Editing a minibinder against Curlin

The target is Curlin: MNSLIRRVLPPPMLLLLGLNLAQQPAAAADLMNNFDLLQGADLVEAQVGPGSLAWVEQHGDQHQAQINQQGEALRALIVQRDAGNQALINQQGVDLLASIVQQGYGNQASIDQLGAHNRAHIEQHGAINNARIEQSGQGLNSSITQHTTGQNVLVRQYQ

The starting minibinder is: SADLSGLSPKELKEYKELMKEVEDHRKEMKEEAKKGDDPNHISVEAYNPGYVSITAEQAKGKKKVRVEILPPGQEED

Computed backbone of the complex, before any changes:
């Protein structure tokens, strides 16, 4: 299992740096001794309140991941495998859970949560799939799972 | 061949708790999907190319669900 786990650091040096930018500057020279651990990695930049956590695992190349969290008890996970997958999580509120798992090539996923006690999960297996979950309210649960190529799914939940 | 040895004990605990929470939610969504109950639990499993849009709105116990499925190459505005 080739996974790289990065934690959000308090000072964001470059907001939402892509893998290529984060590994190319002077810090990349210090990380070359752990090169295989950083080759598929992206760095997570987030500002979090109490009980919040953001984790990104990237395996492969040219993945992009972004997590934006504003509030308390916000939990986010992005896992990307193979190549060229893009993931975005936006969370605003209290007690929110979002997870994106991408396996394949060129998949795009976004989760946008506003409110409290909401849960969302996107899982993509294939290529060039697009999935988006929008939740606004309290106690909302959504899941999207895609097993094909070129599938677009949009789920909106309002309360 | 993930190398988690660089994590502190606290970081490792946080990681394990997050992964468990995500898995618990995935299990819950699978159970609720078989019931087909309300707009607070929407699960989509897509096997064919195309565009699917689901909008669910709930007010005072009323449920509105709109589903659109389009062939490949077409999309909703």
């Amino acid at each position: 299992m080739n996974s790289l786990i990065r934690r959000v650091l308090p000072p964001p040096m470059l907001l939402l740096l892509g893998l290529n930018l984060a590994q190319q500057p002077a810090a990349a020279a210090d990380l070359m001794n752990n090169f295989d651990l950083l080759q598929g990695a992206d760095l997570v930049e987030a500002q979090v309140g109490p009980g919040s956590l953001a984790w990104v695992e990237q395996h492969g190349d040219q993945h992009q991941a972004q997590i934006n969290q504003q509030g308390e008890a916000l939990r986010a996970l992005i896992v990307q495998r193979d190549a060229g997958n893009q993931a975005l999580i936006n969370q605003q509120g209290v007690d929110l859970l979002a997870s994106i798992v991408q396996q394949g090539y060129g998949n795009q996923a976004s989760i946008d949560q506003l409110g409290a006690h909401n849960r969302a999960h996107i899982e993509q297996h294939g290529a060039i799939n697009n999935a988006r979950i929008e939740q606004s309210g309290q106690g909302l649960n959504s899941s999207i799972t895609q097993h094909t190529t070129g599938q677009n799914v949009l789920v909106r939940q309002y309360q | 061949s993930a190398d988690l040895s660089g994590l502190s004990p606290k970081e490792l605990k946080e990681y394990k708790e997050l992964m468990k929470e995500v898995e618990d939610h995935r299990k819950e969504m699978k159970e609720e999907a078989k019931k087909g109950d309300d707009p607070n639990h929407i699960s989509v499993e897509a096997y064919n190319p195309g565009y699917v849009s689901i909008t669910a709105e709930q007010a005072k116990g009323k449920k509105k669900v709109r589903v659109e499925i389009l062939p490949p190459g077409q999309e909703e505005d």

Every structure and every effect on binding described here is predicted by computation, not measured.

The first candidate applies H25R/I42A to the starting design, our initial template. Binder H25, on the helix, rests against target R119 and A120, while I42, in the first strand, pairs its backbone with target N141 and S143 and contacts V155 and Q157. The pair is predicted to be severely damaging. No reliable pose emerges, so lost hydrophobic bulk at 42 and repulsion from target R119 are only possible explanations.

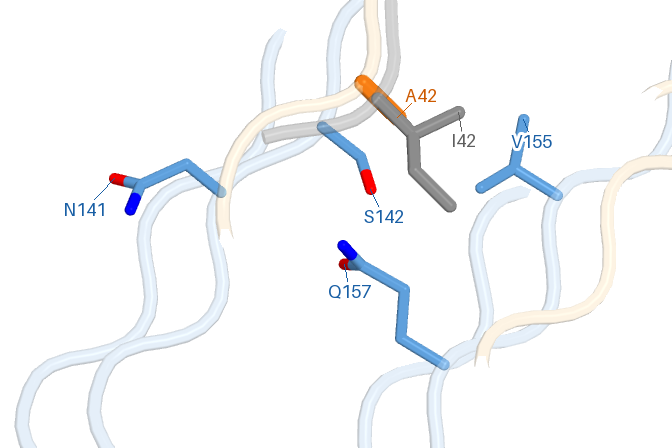
Binder edit I42A near target N141, V155 and Q157, with the old side chain gray, the new one orange and target residues blue. Throughout, dashed lines are the polar contacts of just the one model drawn; the description keeps to bonds found in a majority of the models.

Next comes E11D/L18Y, both on the helix. Binder E11 only grazes target W55, whereas L18 nestles among L53, W55 and L77. This candidate is predicted to destabilize the complex greatly, and the binder cannot be placed with confidence. Tyrosine may be too large and polar for that hydrophobic patch, although its effect is not isolated.

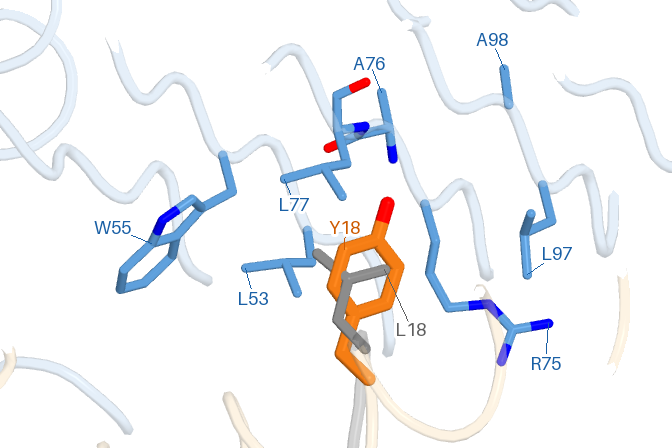
Binder edit L18Y among target L53, W55, R75, L77 and L97.

In E21D/A56P, the helical E21 starts out salt-bridged to target R75 and touching L97, and loop residue A56 makes backbone hydrogen bonds with target R156 and Y158. The combination is predicted to be advantageous and becomes the template. D21 keeps the salt bridge, while proline, which has no amide hydrogen, lies against R156 and Y158 instead of bonding to them. The pose also shifts: target N141 exchanges binder N40 and H41 for K63 and K64, suggesting that the third strand takes over the edge held by the first. That rearrangement may matter more than either local change.

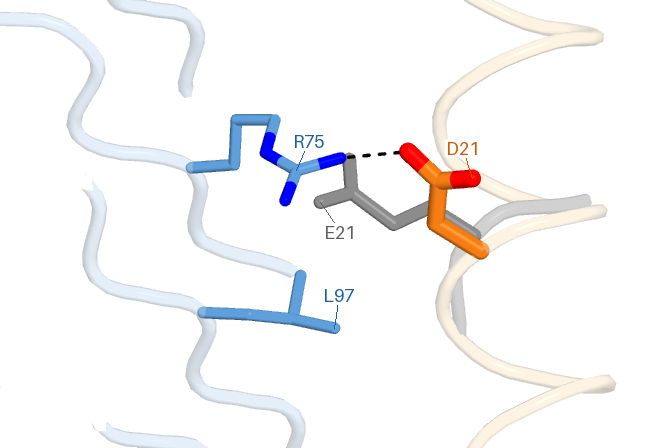
Binder edit E21D beside target R75 and L97.

On this template, E11R/L70F alters a glutamate that now forms a salt bridge with target R7, and a third-strand leucine that brushes target H147 and T148. The prediction is heavy damage, with no dependable bound structure. Putting one arginine opposite another is a plausible cause, but the phenylalanine could contribute too.

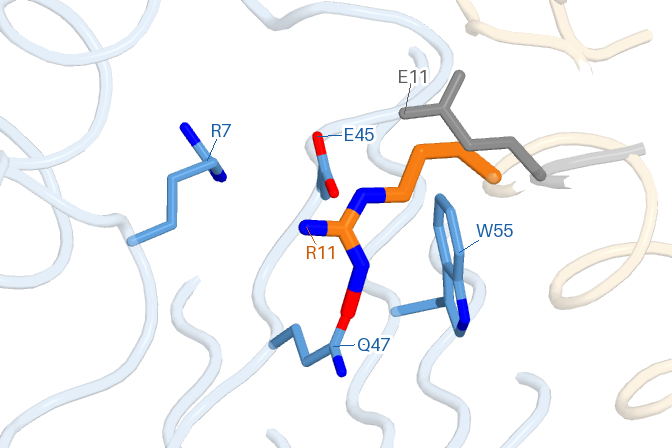
Binder edit E11R with target R7, E45, Q47 and W55.

K63Y/I69H reaches both ends of the third strand. Binder K63, in the preceding loop, pairs its backbone with target N141; I69 pairs with target T145 and H147 and sits among Q146, T148, Q151 and V153. These edits are predicted to be strongly destabilizing. There is no trustworthy pose to inspect, though a polar ring seems a poor substitute for a well-enclosed isoleucine.

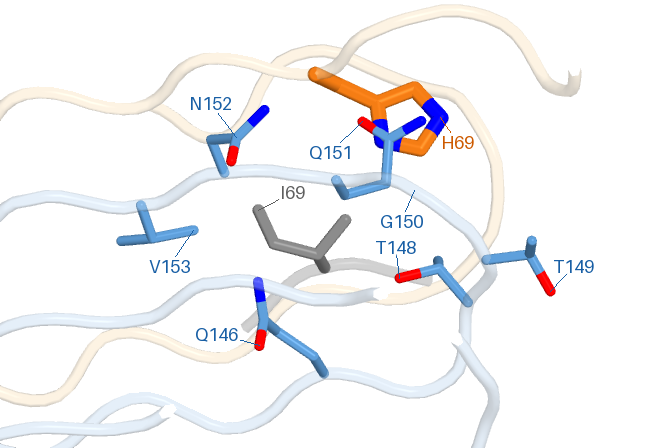
Binder edit I69H, laid onto the earlier pose, near target Q146, T148, Q151 and V153.

With M29E/K64R, the old helical methionine lies across target N141, S142 and S143, and the third-strand lysine touches N141. The candidate is predicted to be tolerated, without a gain, so the template stays. Binder E29 retains only S143, R64 still meets N141, and D21 picks up target L97. The full reach of methionine appears dispensable here.

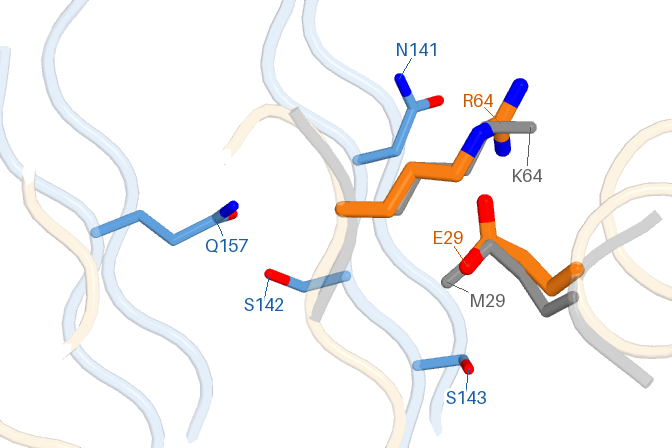
Binder edits M29E/K64R beside target N141, S142, S143 and Q157.

P56V/I69V replaces the proline resting on target R156 and Y158 and shortens the isoleucine next to target Q151 and V153. It is predicted to destabilize the complex. In a shifted pose, V56 recovers the backbone bonds that alanine made, but V69 has no persistent contact, and binder Y15 loses its hydrogen bond to target E57. Restored pairing at 56 apparently does not make up for the losses.

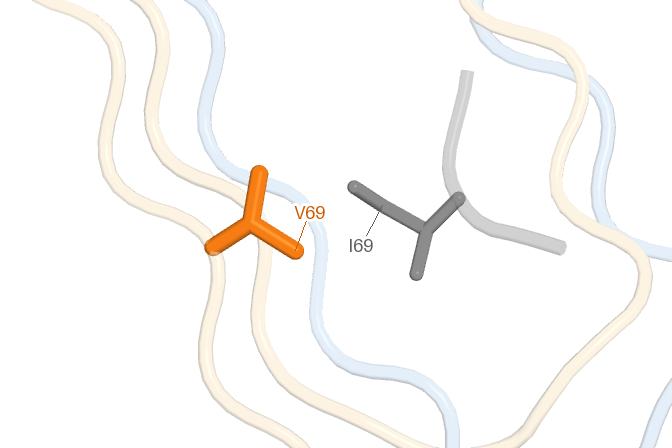
Binder edit I69V, with the old binder laid onto the new pose and no target residue close enough to draw.

E14Q/P56L changes the same proline along with a helical glutamate salt-bridged to target R7. The predicted effect is damaging. Q14 merely skims target L53, L56 makes backbone bonds to R156 and Y158, and the binder moves so that N40 replaces K63 as the backbone partner of target N141. Both departures from proline bring back the N40 pairing, which hints that P56 favors the newer arrangement, although neither was made alone.

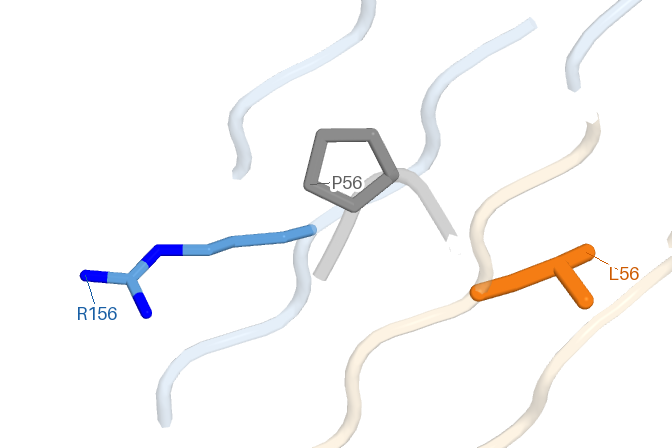
Binder edit P56L near target R156, with the old binder laid onto the new pose.

In S53E/K64Y, the second-strand serine scarcely reaches target L154, and the lysine leans on target N141. This pair is predicted to stabilize the complex and is carried forward. E53 lies against L154 and forms a salt bridge with target R156, Y64 keeps the N141 contact, and the backbone of binder K62 gains a hydrogen bond to target Q157. The new charge pair is an attractive explanation, though tyrosine, which suits strands, may also help.

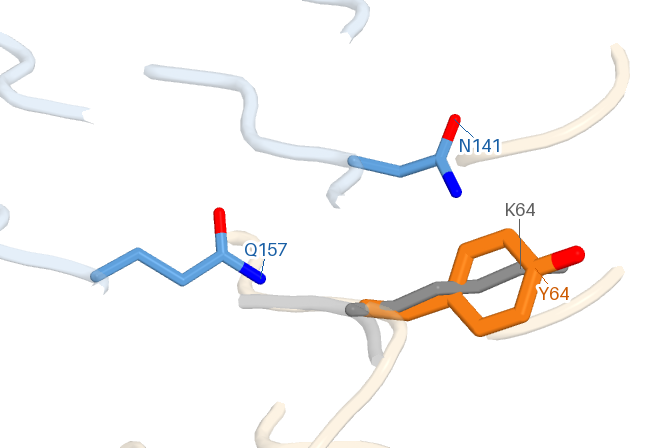
Binder edit K64Y beside target N141 and Q157.

E11D/E68P follows. Binder E11 now has just a glancing contact with target W55, and E68, in the third strand, touches target T145. A large destabilization is predicted. D11 engages target R7 and W55, but P68 has no lasting contact, and the pose changes as first-strand residues reclaim target N141. Proline probably disrupts the third strand's backbone pairing, at a cost that a new salt bridge cannot cover.

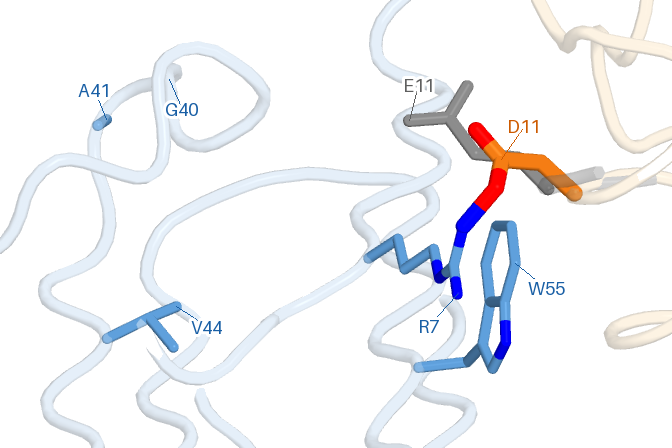
Binder edit E11D with target R7, V44 and W55.

K10R/E53L combines a helical lysine that has no regular target partner with the glutamate that meets target L154 and R156. It is predicted to be very damaging. R10 remains unengaged, and L53 keeps the L154 contact but cannot form the salt bridge. This suggests that charge, beyond simple packing, is what makes glutamate useful at 53.

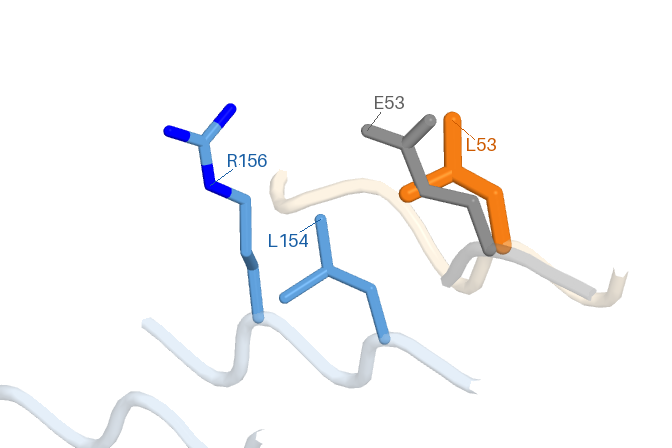
Binder edit E53L beside target L154 and R156.

For T55W/I69N, the loop threonine lightly touches target R156, while the isoleucine occupies its site among target Q146, T148, Q151 and V153. The complex is predicted to be much less stable. W55 settles against R156, and N69 still hydrogen-bonds to the backbone of target T145 and H147, but the packing at 69 disappears, as does the bond from binder G50 to Q151. Polar bonds seem unable to replace that nonpolar fit.

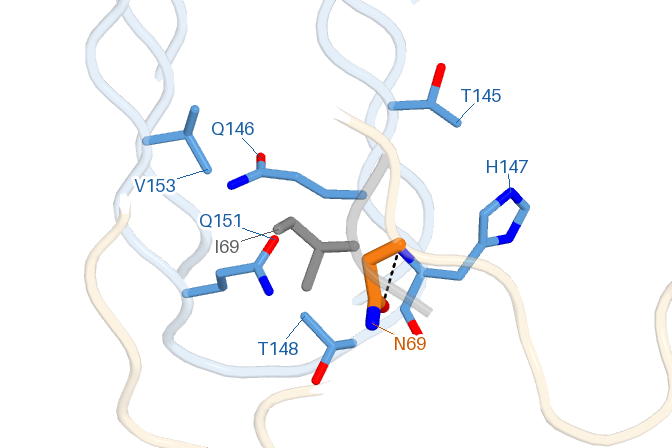
Binder edit I69N among target T145, Q146, H147, T148, Q151 and V153.

G50D/E68D changes a loop glycine whose backbone bonds to target Q151 and N152, plus the glutamate touching target T145. The predicted effect is neutral, and the template is kept. Both aspartates make only faint contacts, but the backbone of binder P49 now bonds to Q151, which may compensate. Tolerance of aspartate at 68 also fits the idea that the earlier proline caused a backbone problem.

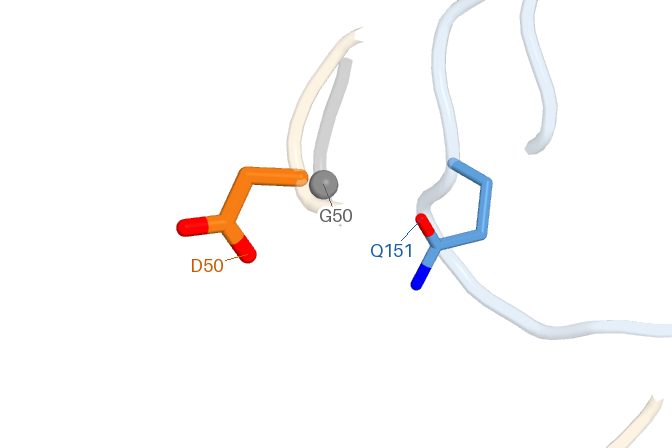
Binder edit G50D next to target Q151.

H25V/I69F shrinks the helical residue lying against target R119 and A120 and enlarges the one paired with target T145 and H147. Together they are predicted to be highly damaging. V25 reaches only R119; F69 keeps much of the packing but loses T148 and the backbone bond to H147. Hydrophobicity alone may not suffice at 69, where isoleucine's shape seems to matter, although losing the histidine could share the blame.

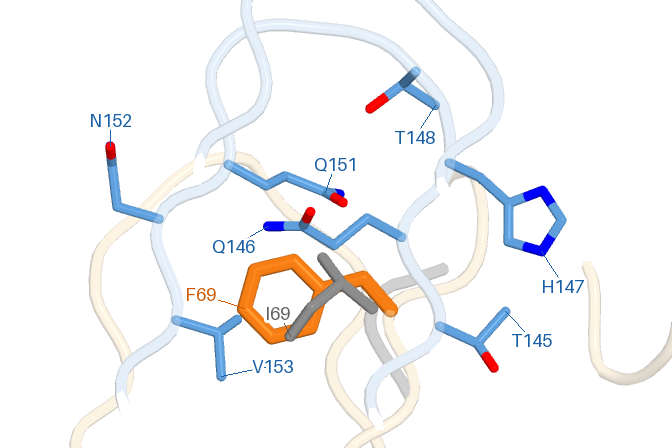
Binder edit I69F among target T145, Q146, H147, T148, Q151 and V153.

In D21E/Y51Q, the helical aspartate contacts target L97 and forms a salt bridge with R75, and the second-strand tyrosine rests on target N152. The candidate is predicted to be advantageous and becomes the template. E21 bridges both R75 and R119, binder H25 gains a hydrogen bond to target N141, and Q51 hardly meets the target. Although this reverses an earlier edit, the longer acid can apparently reach a second arginine in the present pose. The share due to Y51Q is unknown.

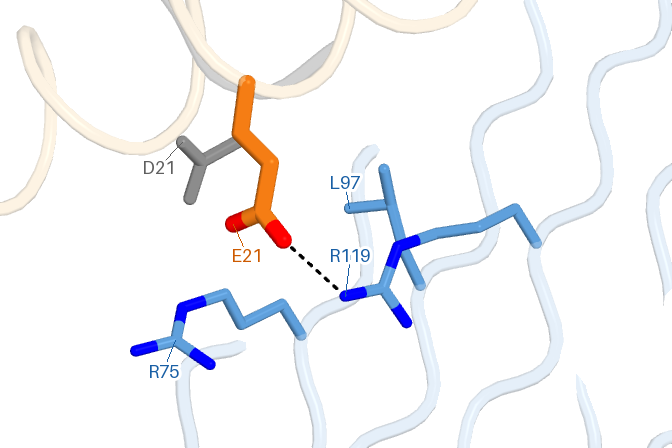
Binder edit D21E with target R75, L97 and R119.

M19Y/K63T edits a helical methionine touching target L77 and the loop lysine whose backbone bonds to target N141 and Q157. It is predicted to destabilize the complex sharply. Y19 still meets L77, but the binder shifts and T63 is left just brushing target L140. A beta-branched residue may disfavor the loop conformation behind those bonds, or the bulkier Y19 may displace the helix.

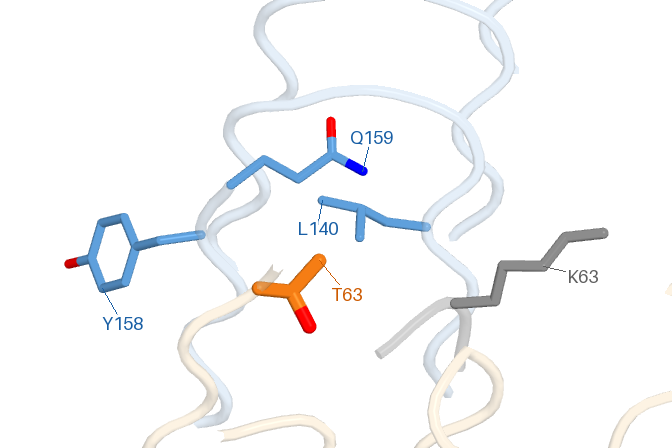
Binder edit K63T near target L140, Y158 and Q159, with the old binder laid onto the new pose.

In R26P/L70M, the helical arginine lies against target H121 and forms a salt bridge with E123, while the third-strand leucine contacts target H147. The edits are predicted to be damaging. P26 keeps H121 but loses the salt bridge, M70 makes only marginal contact, and binder H25 loses target A120. Removing the charge and putting proline within a helix probably both cost something.

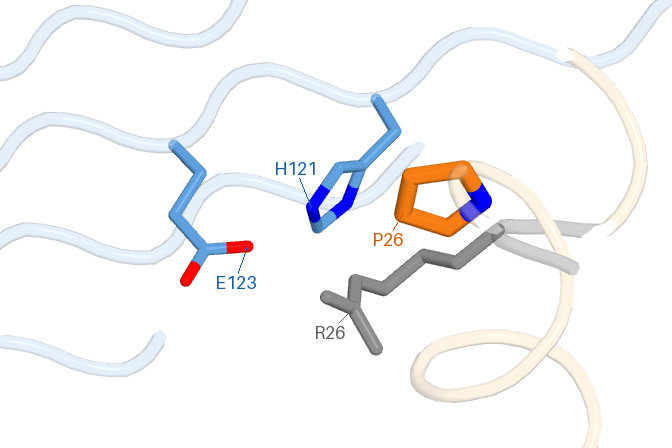
Binder edit R26P beside target H121 and E123.

The best design is therefore the template produced by D21E/Y51Q. It differs from the start by Y51Q/S53E/A56P/K64Y and is predicted to form a far more stable complex, with a confidently modelled interface.

Its sequence is: SADLSGLSPKELKEYKELMKEVEDHRKEMKEEAKKGDDPNHISVEAYNPGQVEITPEQAKGKKYVRVEILPPGQEED

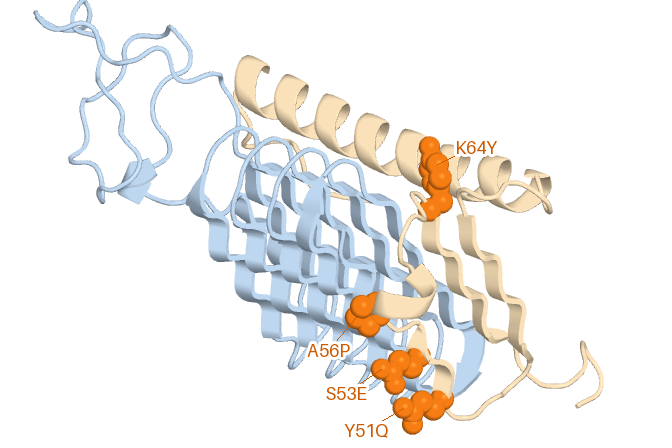
The whole final complex, with the target pale blue, the binder pale orange and side chains that differ from the start as orange spheres.

The predictions favor a binder that pairs with two strand edges of Curlin. Binder G50, V52 and I54 follow target N152 to R156, while K63, V65, V67 and I69 follow target N141 to H147, with branched hydrophobic side chains covering target V153 and V155. Isoleucine appears best at 69, since candidates with smaller, polar or aromatic replacements all fare worse. Proline at 56 and lysine at 63 accompany the favored pose, and an acid at 53 seems to suit target R156, although that salt bridge is absent from the final model.

Along the helix, the predictions favor leucine at binder 18 against target L53, W55 and L77, supported by binder L7, Y15, M19 and V22. Around that patch they favor complementary polar residues: an acid at 11 for target R7, glutamate at 21 for R75 and R119, histidine at 25 near N141, and arginine at 26 for E123. Binder positions 29, 50, 51, 64 and 68 accept some change. Because every edit came with a partner, these preferences remain inferences, but they argue against like charges facing the target's arginines, aromatic rings at 18 or 69, and proline within the helix or a pairing strand.